Engineer: A helix proline sits amid alanines and leucines at this site on a putative quinol monooxygenase from Cyanophyceae. We start with an antibody Fv.

Target: MTVPTMHVVARIVAQAGCEEALRSALLALVEQTRQEPGCIRYDLFQNPADSTEFVTMEEWQDEAAIATHLAGEAVQSALAKCAPLLAKSPEIISYVKISA

Starting Fv: VH: DVQLQESGPSLVKPSQTLSLTCSVTGDSSGSDLWSWIRKFPGNRLEYMGFVLFNGFTYYNPSLKSRISITRDTSKNQYYLDLNSVTTEDTATYYCANDNGEYWGQGTLVTVSA VL: DIVLTQSPATLSVTPGNSVSLSCRASQSISSLLHWYQQKSHESPRLLIKYASTLMSGIPSRFSGSGSGTDFTLSINSVETEDFGMYFCQQLYDPPFTFGGGTKLEIK

In silico complex, binder last:
């Protein structure tokens, strides 16, 4: 049996008026993250009914790849840049896919 | 409303550690980022760094080897430590919330032998 | 570090007249700029967030405009309580630097 890949959902909410700045910073993070070893998928979504809300839907080869990503300079720099633009701390939850 | 109050010593000797506390009272539910800023003689403001409620910190590279910002969320307090101070660290120190809407009253710290 | 250059350094005005204060960034900062007022022996007070959003409780004679690199704080019909220091702060890239300030004083 193969070890299932790991999935991450991150919910990131901008302060009102900061949507475009946050969007730009997150798109830059997507570009860098897709080049990381172990990153299978890294997609950014924006809620059409609430432009302040963004979600990443991510797939990683294993937990070690996620840990390396979260400790990496790209995430740390993005968070330092984005922190004043956020309405609240990012909500990051890891999942294992249980359907086929 | 949110109230912020800086506390700590007003006089620190060179080479010592400057330690300040920011106490937050009132409804802080809309704020997740807490900053330290200082104002030098001559009206120059310097952004020192921040801590998020979840513990993430950012430090100005000009201070990185000397600064530490921590928090105790159960006490709603945020702390600044600045190591190895010199007379050039003499300033009024402020804490502020993430949108800059609330600032403490500031505390003057003099570094002198 | 992003440098914010405020001009003029000192602005003398007769109460009742209107003024504009300039803040210029060394690179584009989108609209991520705050304006503060600081009177003697007081903490900074946030007037305008994100270039143009007036904070609650700030008189409507204050307004902000600009994006990119050039930003303006305008005070329509200056009142005696408005004299003091004004600072801009960018929130585009850390460290979130401040301008050198403009002193608004009575002519």
């Amino acid at each position: 049996m193969t070890v299932p890949t790991m999935h991450v959902v991150a919910r990131i909410v901008a302060q009102a008026g900061c949507e475009e700045a946050l969007r730009s910073a997150l798109l830059a993070l997507v570009e860098q993250t897709r080049q990381e070893p172990g990153c299978i998928r890294y997609d950014l979504f924006q809620n059409p009914a609430d432009s302040t809300e963004f979600v990443t839907m991510e797939e990683w080869q294993d937990e070690a790849a996620i840990a390396t990503h979260l400790a990496g300079e790209a995430v740390q720099s993005a968070l330092a840049k984005c922190a004043p633009l956020l309405a609240k701390s990012p909500e990051i939850i890891s999942y294992v896919k249980i359907s086929a | 409303d949110v109230q912020l109050q800086e506390s700590g010593p007003s006089l620190v000797k060179p080479s010592q550690t400057l330690s300040l506390t920011c106490s937050v009272t009132g409804d802080s539910s809309g704020s997740d980022l807490w900053s330290w800023i200082r104002k030098f003689p001559g009206n120059r403001l310097e952004y020192m760094g921040f801590v998020l409620f979840n513990g993430f910190t950012y430090y100005n590279p000009s201070l990185k080897s000397r600064i530490s910002i921590t928090r105790d969320t159960s006490k709603n307090q945020y702390y600044l430590d600045l190591n190895s101070v010199t007379t050039e660290d003499t300033a009024t120190y402020y804490c502020a919330n993430d949108n800059g809407e609330y600032w403490g009253q500031g505390t003057l710290v003099t570094v002198s032998a | 570090d992003i440098v914010l250059t405020q001009s003029p350094a000192t602005l003398s005005v007769t109460p009742g007249n209107s003024v504009s204060l300039s803040c210029r960034a060394s690179q584009s900062i989108s609209s991520l700029l705050h304006w503060y007022q600081q009177k003697s022996h007081e903490s900074p007070r946030l007037l305008i967030k994100y270039a143009s959003t007036l904070m609650s409780g700030i008189p409507s004679r204050f307004s902000g405009s600009g994006s990119g690199t050039d930003f303006t704080l305008s005070i329509n019909s200056v009142e005696t309580e408005d004299f003091g220091m004004y600072f801009c702060q960018q929130l585009y890239d850390p460290p979130f630097t401040f301008g050198g300030g403009t002193k608004l004083e009575i002519k």

Analyst: That is the target's Pro84. Numbering is sequential along each chain, and residues without a heavy-chain or light-chain label are the target's. Every structure and binding verdict here is computed, not measured.

Engineer: The first step combines heavy-chain Ser31Asn and Asn99Pro with light-chain Tyr50His and Leu91Phe. What happens?

Analyst: Heavy-chain Ser31 has no stable contact, and heavy-chain Asn99 grazes Gln15. Light-chain Tyr50 touches Cys18 and hydrogen-bonds to Gln15 and Pro84's backbone, while light-chain Leu91 meets Pro84. The modelled interface improves, making this the baseline. Heavy-chain Asn31 bonds to the Ala83 and Ala87 backbone, heavy-chain Pro99 and light-chain Phe91 flank Pro84, and light-chain His50 keeps only Cys18. Enclosing the nonpolar proline may help, though no substitution is isolated.

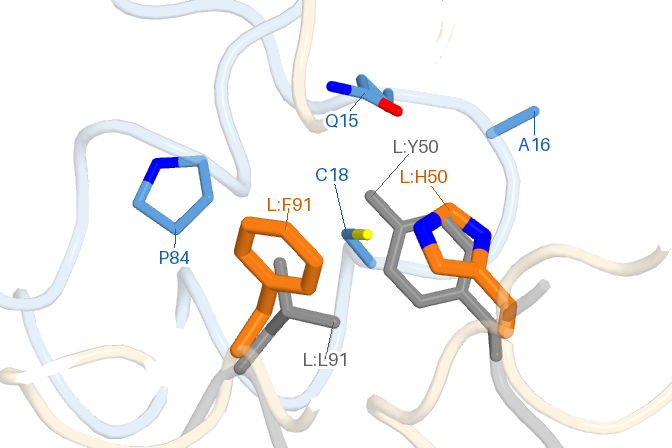
Light-chain Tyr50His and Leu91Phe near Gln15, Cys18 and Pro84, with old side chains gray, new ones orange and target residues blue. Each close-up shows one of several predicted models, with close polar atoms joined by dashes; a bond that most other predictions lack is treated as absent in the text.

Engineer: What about light-chain Phe96Tyr?

Analyst: The phenylalanine rests against Pro84. The predicted effect is strongly negative. Tyrosine keeps that contact and bonds to Ala80's backbone, but three heavy-chain residues lose contacts with Ala80, Ala83 and Pro84. The hydroxyl may crowd a snug nonpolar patch.

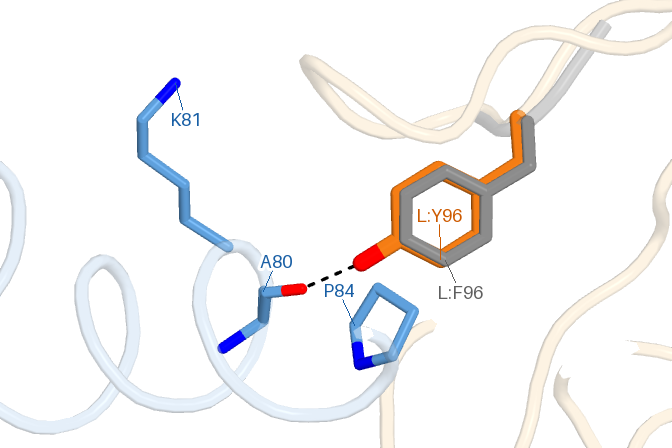
Light-chain Phe96Tyr beside Ala80, Lys81 and Pro84.

Engineer: And light-chain Pro94Thr?

Analyst: This proline touches Ala80. The modelled interface deteriorates sharply. Threonine still reaches Ala80, but Lys81 loses its salt bridge to light-chain Asp93 and its bond to light-chain Tyr92's backbone. Proline's rigidity probably positions those neighbours.

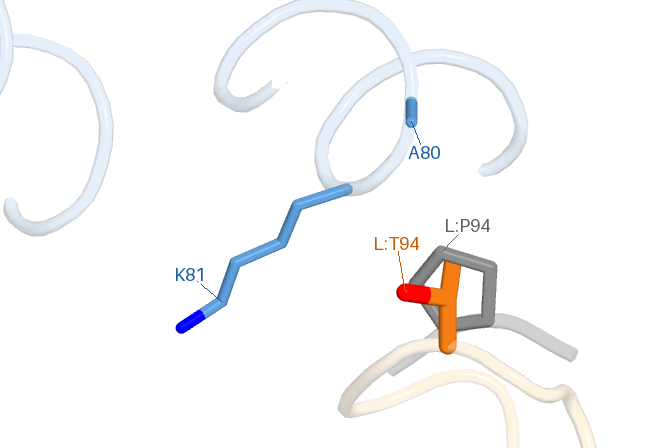
Light-chain Pro94Thr with Ala80 and Lys81.

Engineer: How does heavy-chain Phe56Leu fare?

Analyst: The ring spans Gln76, Leu79 and Ala80. Replacing it is predicted to be harmful. Leucine reaches only Leu79, suggesting that this helix face needs a broader side chain.

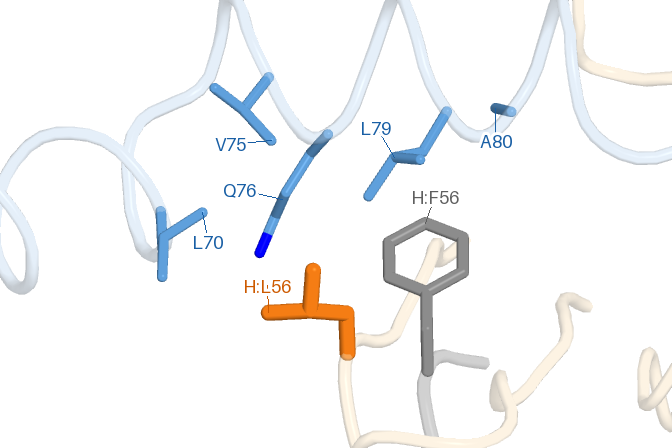
Heavy-chain Phe56Leu against Gln76, Leu79 and Ala80.

Engineer: Suppose we combine heavy-chain Asn31His and Pro99Met with light-chain His50Phe and Pro94Leu?

Analyst: The originals contact, respectively, the Ala83–Ala87 stretch, Pro84, Cys18 and Ala80. The predicted effect is severely negative. No reliable binding arrangement emerges, so contacts cannot explain it.

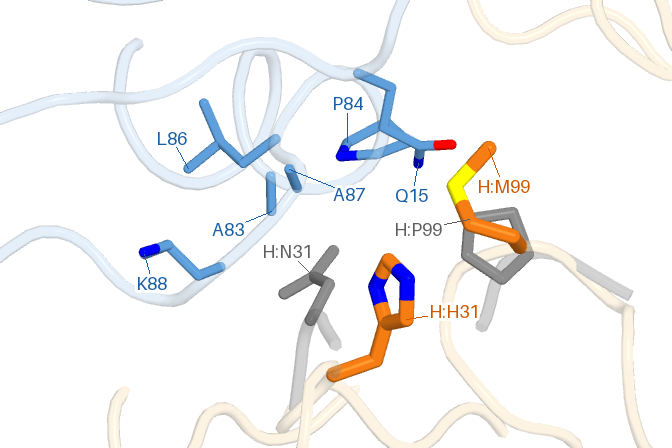
Heavy-chain Asn31His and Pro99Met, with Ala83, Pro84, Leu86 and Ala87.

Engineer: What does heavy-chain Asn54Arg do?

Analyst: The asparagine only brushes Leu79. This substitution is predicted to be helpful and joins the baseline. Arginine hydrogen-bonds to Ile92's backbone, and heavy-chain Phe53 gains Leu79. Its length likely brings a donor within reach of the target's strand.

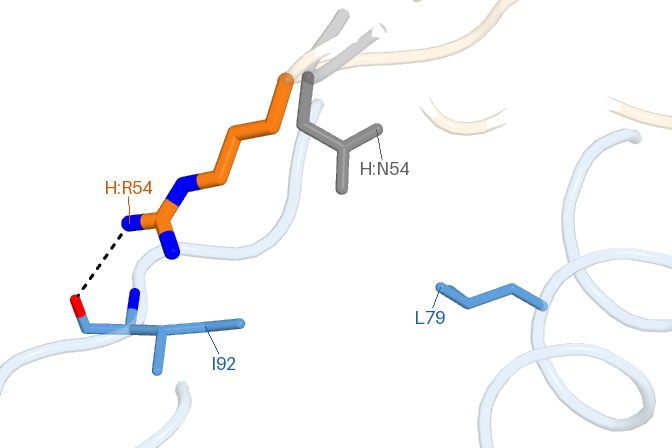
Heavy-chain Asn54Arg near Leu79 and Ile92.

Engineer: Next, heavy-chain Asn31Lys, Phe50Leu and Arg54Ser with light-chain Leu32Met?

Analyst: Heavy-chain Asn31 now bonds to the Leu86 and Ala87 backbone, heavy-chain Phe50 covers Ala80 and Ala83, heavy-chain Arg54 holds Ile92, and light-chain Leu32 touches Leu85. The modelled interface deteriorates greatly. The lysine and serine make no lasting contact, the new leucine keeps only Ala83, and methionine shifts to Ala21. Lost backbone bonds and thinner packing plausibly share the blame.

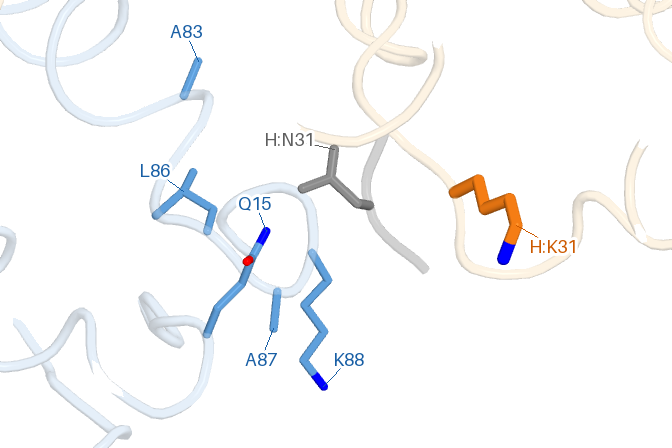
Heavy-chain Asn31Lys near Leu86, Ala87 and Lys88.

Engineer: And light-chain Phe96Tyr on the current baseline?

Analyst: The phenylalanine still lies against Pro84. The predicted effect is negative, though milder than before. Tyrosine again bonds to Ala80's backbone, while heavy-chain Phe56 loses Gln76. The new bond apparently fails to repay the cost of accommodating a hydroxyl.

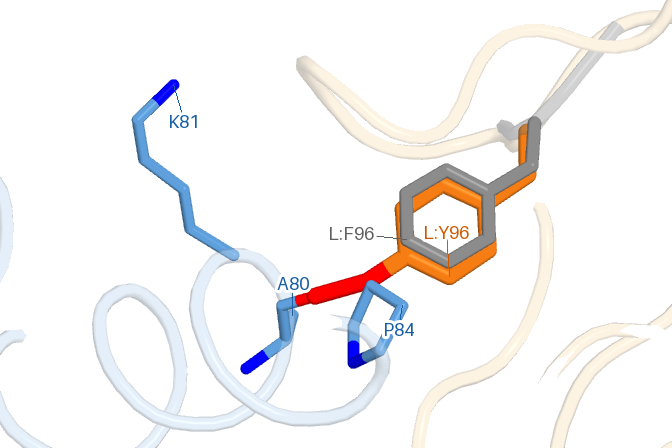
Light-chain Phe96Tyr with Ala80, Lys81 and Pro84.

Engineer: What about light-chain Phe91Tyr with Asp93Pro?

Analyst: The phenylalanine contacts Pro84, and the aspartate pairs with Lys81. This step is predicted to be very harmful. Tyrosine adds Leu85, but proline has no stable partner, and three heavy-chain rings shed contacts. The missing salt bridge is a plausible cause, though not isolated.

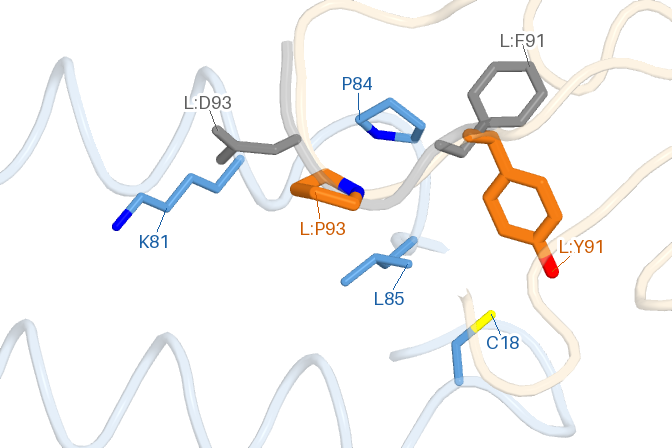
Light-chain Phe91Tyr and Asp93Pro around Lys81, Pro84 and Leu85.

Engineer: Heavy-chain Phe50Ile with Tyr58Trp?

Analyst: Both original rings touch Ala80, and the phenylalanine also meets Ala83. The modelled interface deteriorates. Tryptophan keeps Ala80, but isoleucine loses the target, and heavy-chain Leu33 and Leu52 lose Pro84 and Ala83. Small alanines may need a ring to reach them.

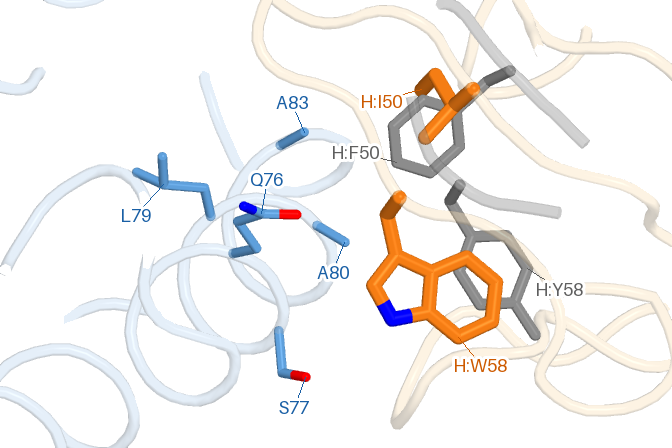
Heavy-chain Tyr58Trp and Phe50Ile facing Ala80 and Ala83.

Engineer: How about heavy-chain Leu52Phe with Gly100Met?

Analyst: The leucine touches only Ala83, and the glycine has no regular contact. The predicted effect is positive, and both enter the baseline. Phenylalanine spans Leu79, Ala83, Leu86, Ser89 and Pro90, while the backbone of heavy-chain Gly30 and Asp32 bonds to Ser89. The ring probably fills a hollow between helix and loop. Methionine stays off the target, though an indirect contribution is possible.

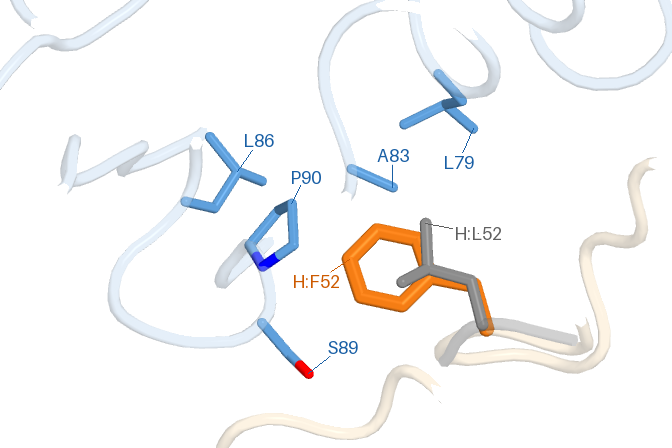
Heavy-chain Leu52Phe among Leu79, Ala83, Leu86, Ser89 and Pro90.

Engineer: Then heavy-chain Gly30Asn, Phe52Leu and Phe53Tyr with light-chain Phe91Leu?

Analyst: The glycine bonds to Ser89, heavy-chain Phe52 occupies that hollow, heavy-chain Phe53 covers Leu79, Ser89, Pro90 and Ile92, and light-chain Phe91 meets Pro84. Together, these are predicted to be harmful. Asparagine merely grazes Ala87, heavy-chain Leu52 keeps only Ala83, and tyrosine only Ser89. Light-chain Leu91 retains Pro84, so the loosened hold on the target's loop seems the likelier cause.

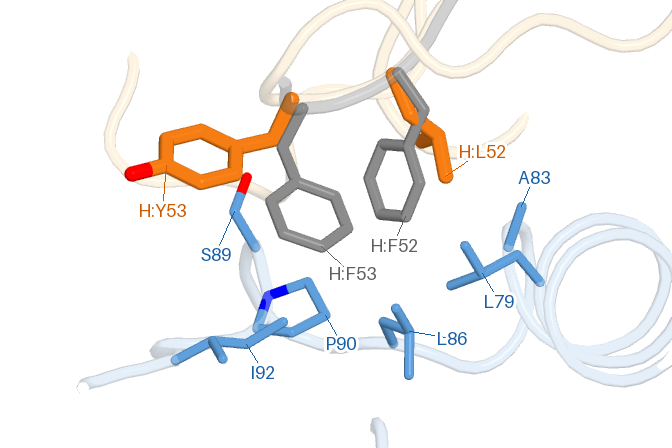
Heavy-chain Phe52Leu and Phe53Tyr near Leu79, Ala83, Ser89, Pro90 and Ile92.

Engineer: And heavy-chain Asn31Asp, Phe52Trp and Pro99Ser with light-chain Phe91Leu?

Analyst: The asparagine bonds to Leu86's backbone, heavy-chain Phe52 sits in the hollow, and the other two touch Pro84. The combination is predicted to be harmless but no gain, so the baseline stays. Aspartate and serine disengage, leucine keeps Pro84, and the heavy-chain backbone releases Ser89. Tryptophan fills the hollow and bonds to Ser89 itself, perhaps offsetting those losses.

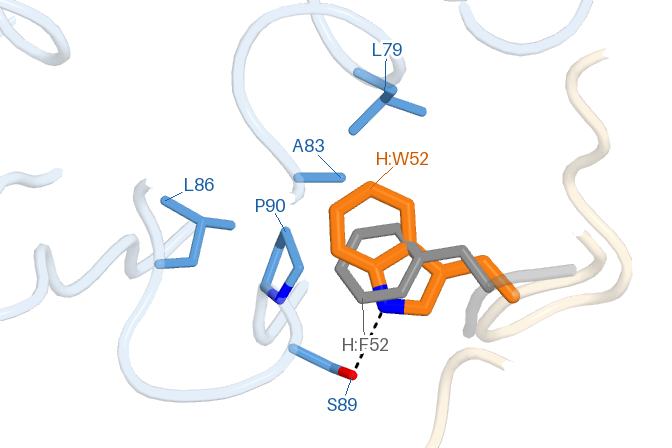
Heavy-chain Phe52Trp among Leu79, Ala83, Leu86, Ser89 and Pro90.

Engineer: What of heavy-chain Tyr58Arg with light-chain Leu32Val?

Analyst: The tyrosine lies on Ala80, the leucine on Leu85. The modelled interface deteriorates badly. Both contacts persist, arginine adds Gln76, and heavy-chain Phe52 loses Ser89. These small shifts do not explain so large a drop.

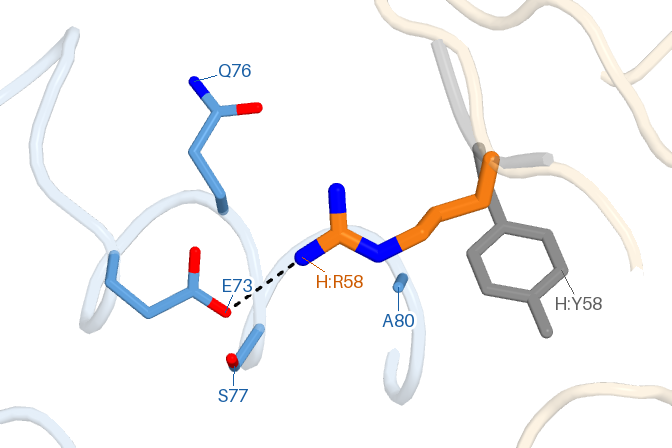
Heavy-chain Tyr58Arg near Gln76 and Ala80.

Engineer: And heavy-chain Asn31Ser and Arg54Asn with light-chain His50Tyr and Phe91Leu?

Analyst: The heavy-chain pair bond to the Leu86 and Ile92 backbone, the histidine touches Gln15 and Cys18, and the phenylalanine Pro84. The predicted effect of these reversions is negative. Serine contacts Ala87 and Lys88, tyrosine adds a bond to Pro84's backbone, and leucine keeps Pro84. However, the Leu86 and Ile92 bonds vanish, as do heavy-chain Gly30's bonds to Ser89, probably outweighing the gains.

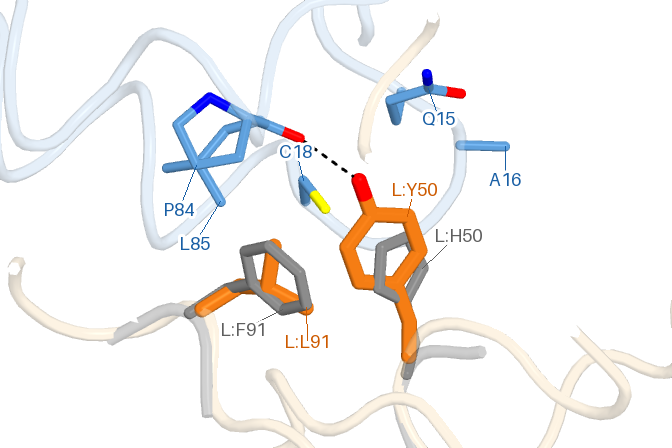
Light-chain His50Tyr and Phe91Leu near Gln15, Cys18 and Pro84.

Engineer: Which design is best overall?

Analyst: The baseline carrying heavy-chain Ser31Asn, Leu52Phe, Asn54Arg, Asn99Pro and Gly100Met with light-chain Tyr50His and Leu91Phe. Its interface is confidently modelled and predicted to be far better than the starting one.

Final Fv: VH: DVQLQESGPSLVKPSQTLSLTCSVTGDSSGNDLWSWIRKFPGNRLEYMGFVFFRGFTYYNPSLKSRISITRDTSKNQYYLDLNSVTTEDTATYYCANDPMEYWGQGTLVTVSA VL: DIVLTQSPATLSVTPGNSVSLSCRASQSISSLLHWYQQKSHESPRLLIKHASTLMSGIPSRFSGSGSGTDFTLSINSVETEDFGMYFCQQFYDPPFTFGGGTKLEIK

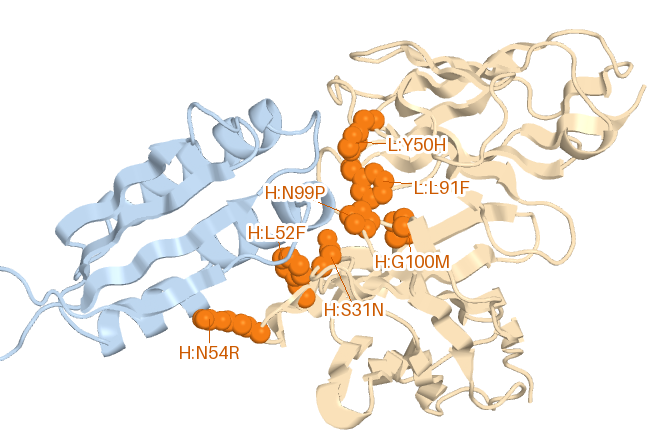
The final complex, with target pale blue, binder pale orange and side chains that differ from the start as orange spheres.

Engineer: So what does this target want?

Analyst: The predictions favor aromatic rings at heavy-chain 50, 52, 53, 56 and 58, covering the helix around Leu79, Ala80 and Ala83 and the loop around Pro90. Pro84 suits nonpolar neighbours, notably light-chain Phe96, with leucine apparently tolerable at light-chain 91. Heavy-chain Arg54 supplies a long donor for Ile92's backbone, heavy-chain 30–32 hydrogen-bond to Leu86 and Ser89, and Lys81 pairs with light-chain Asp93 beside a rigid light-chain Pro94. The predictions disfavor shrinking those heavy-chain rings, adding a hydroxyl at light-chain 96, or disturbing the turn that holds Lys81.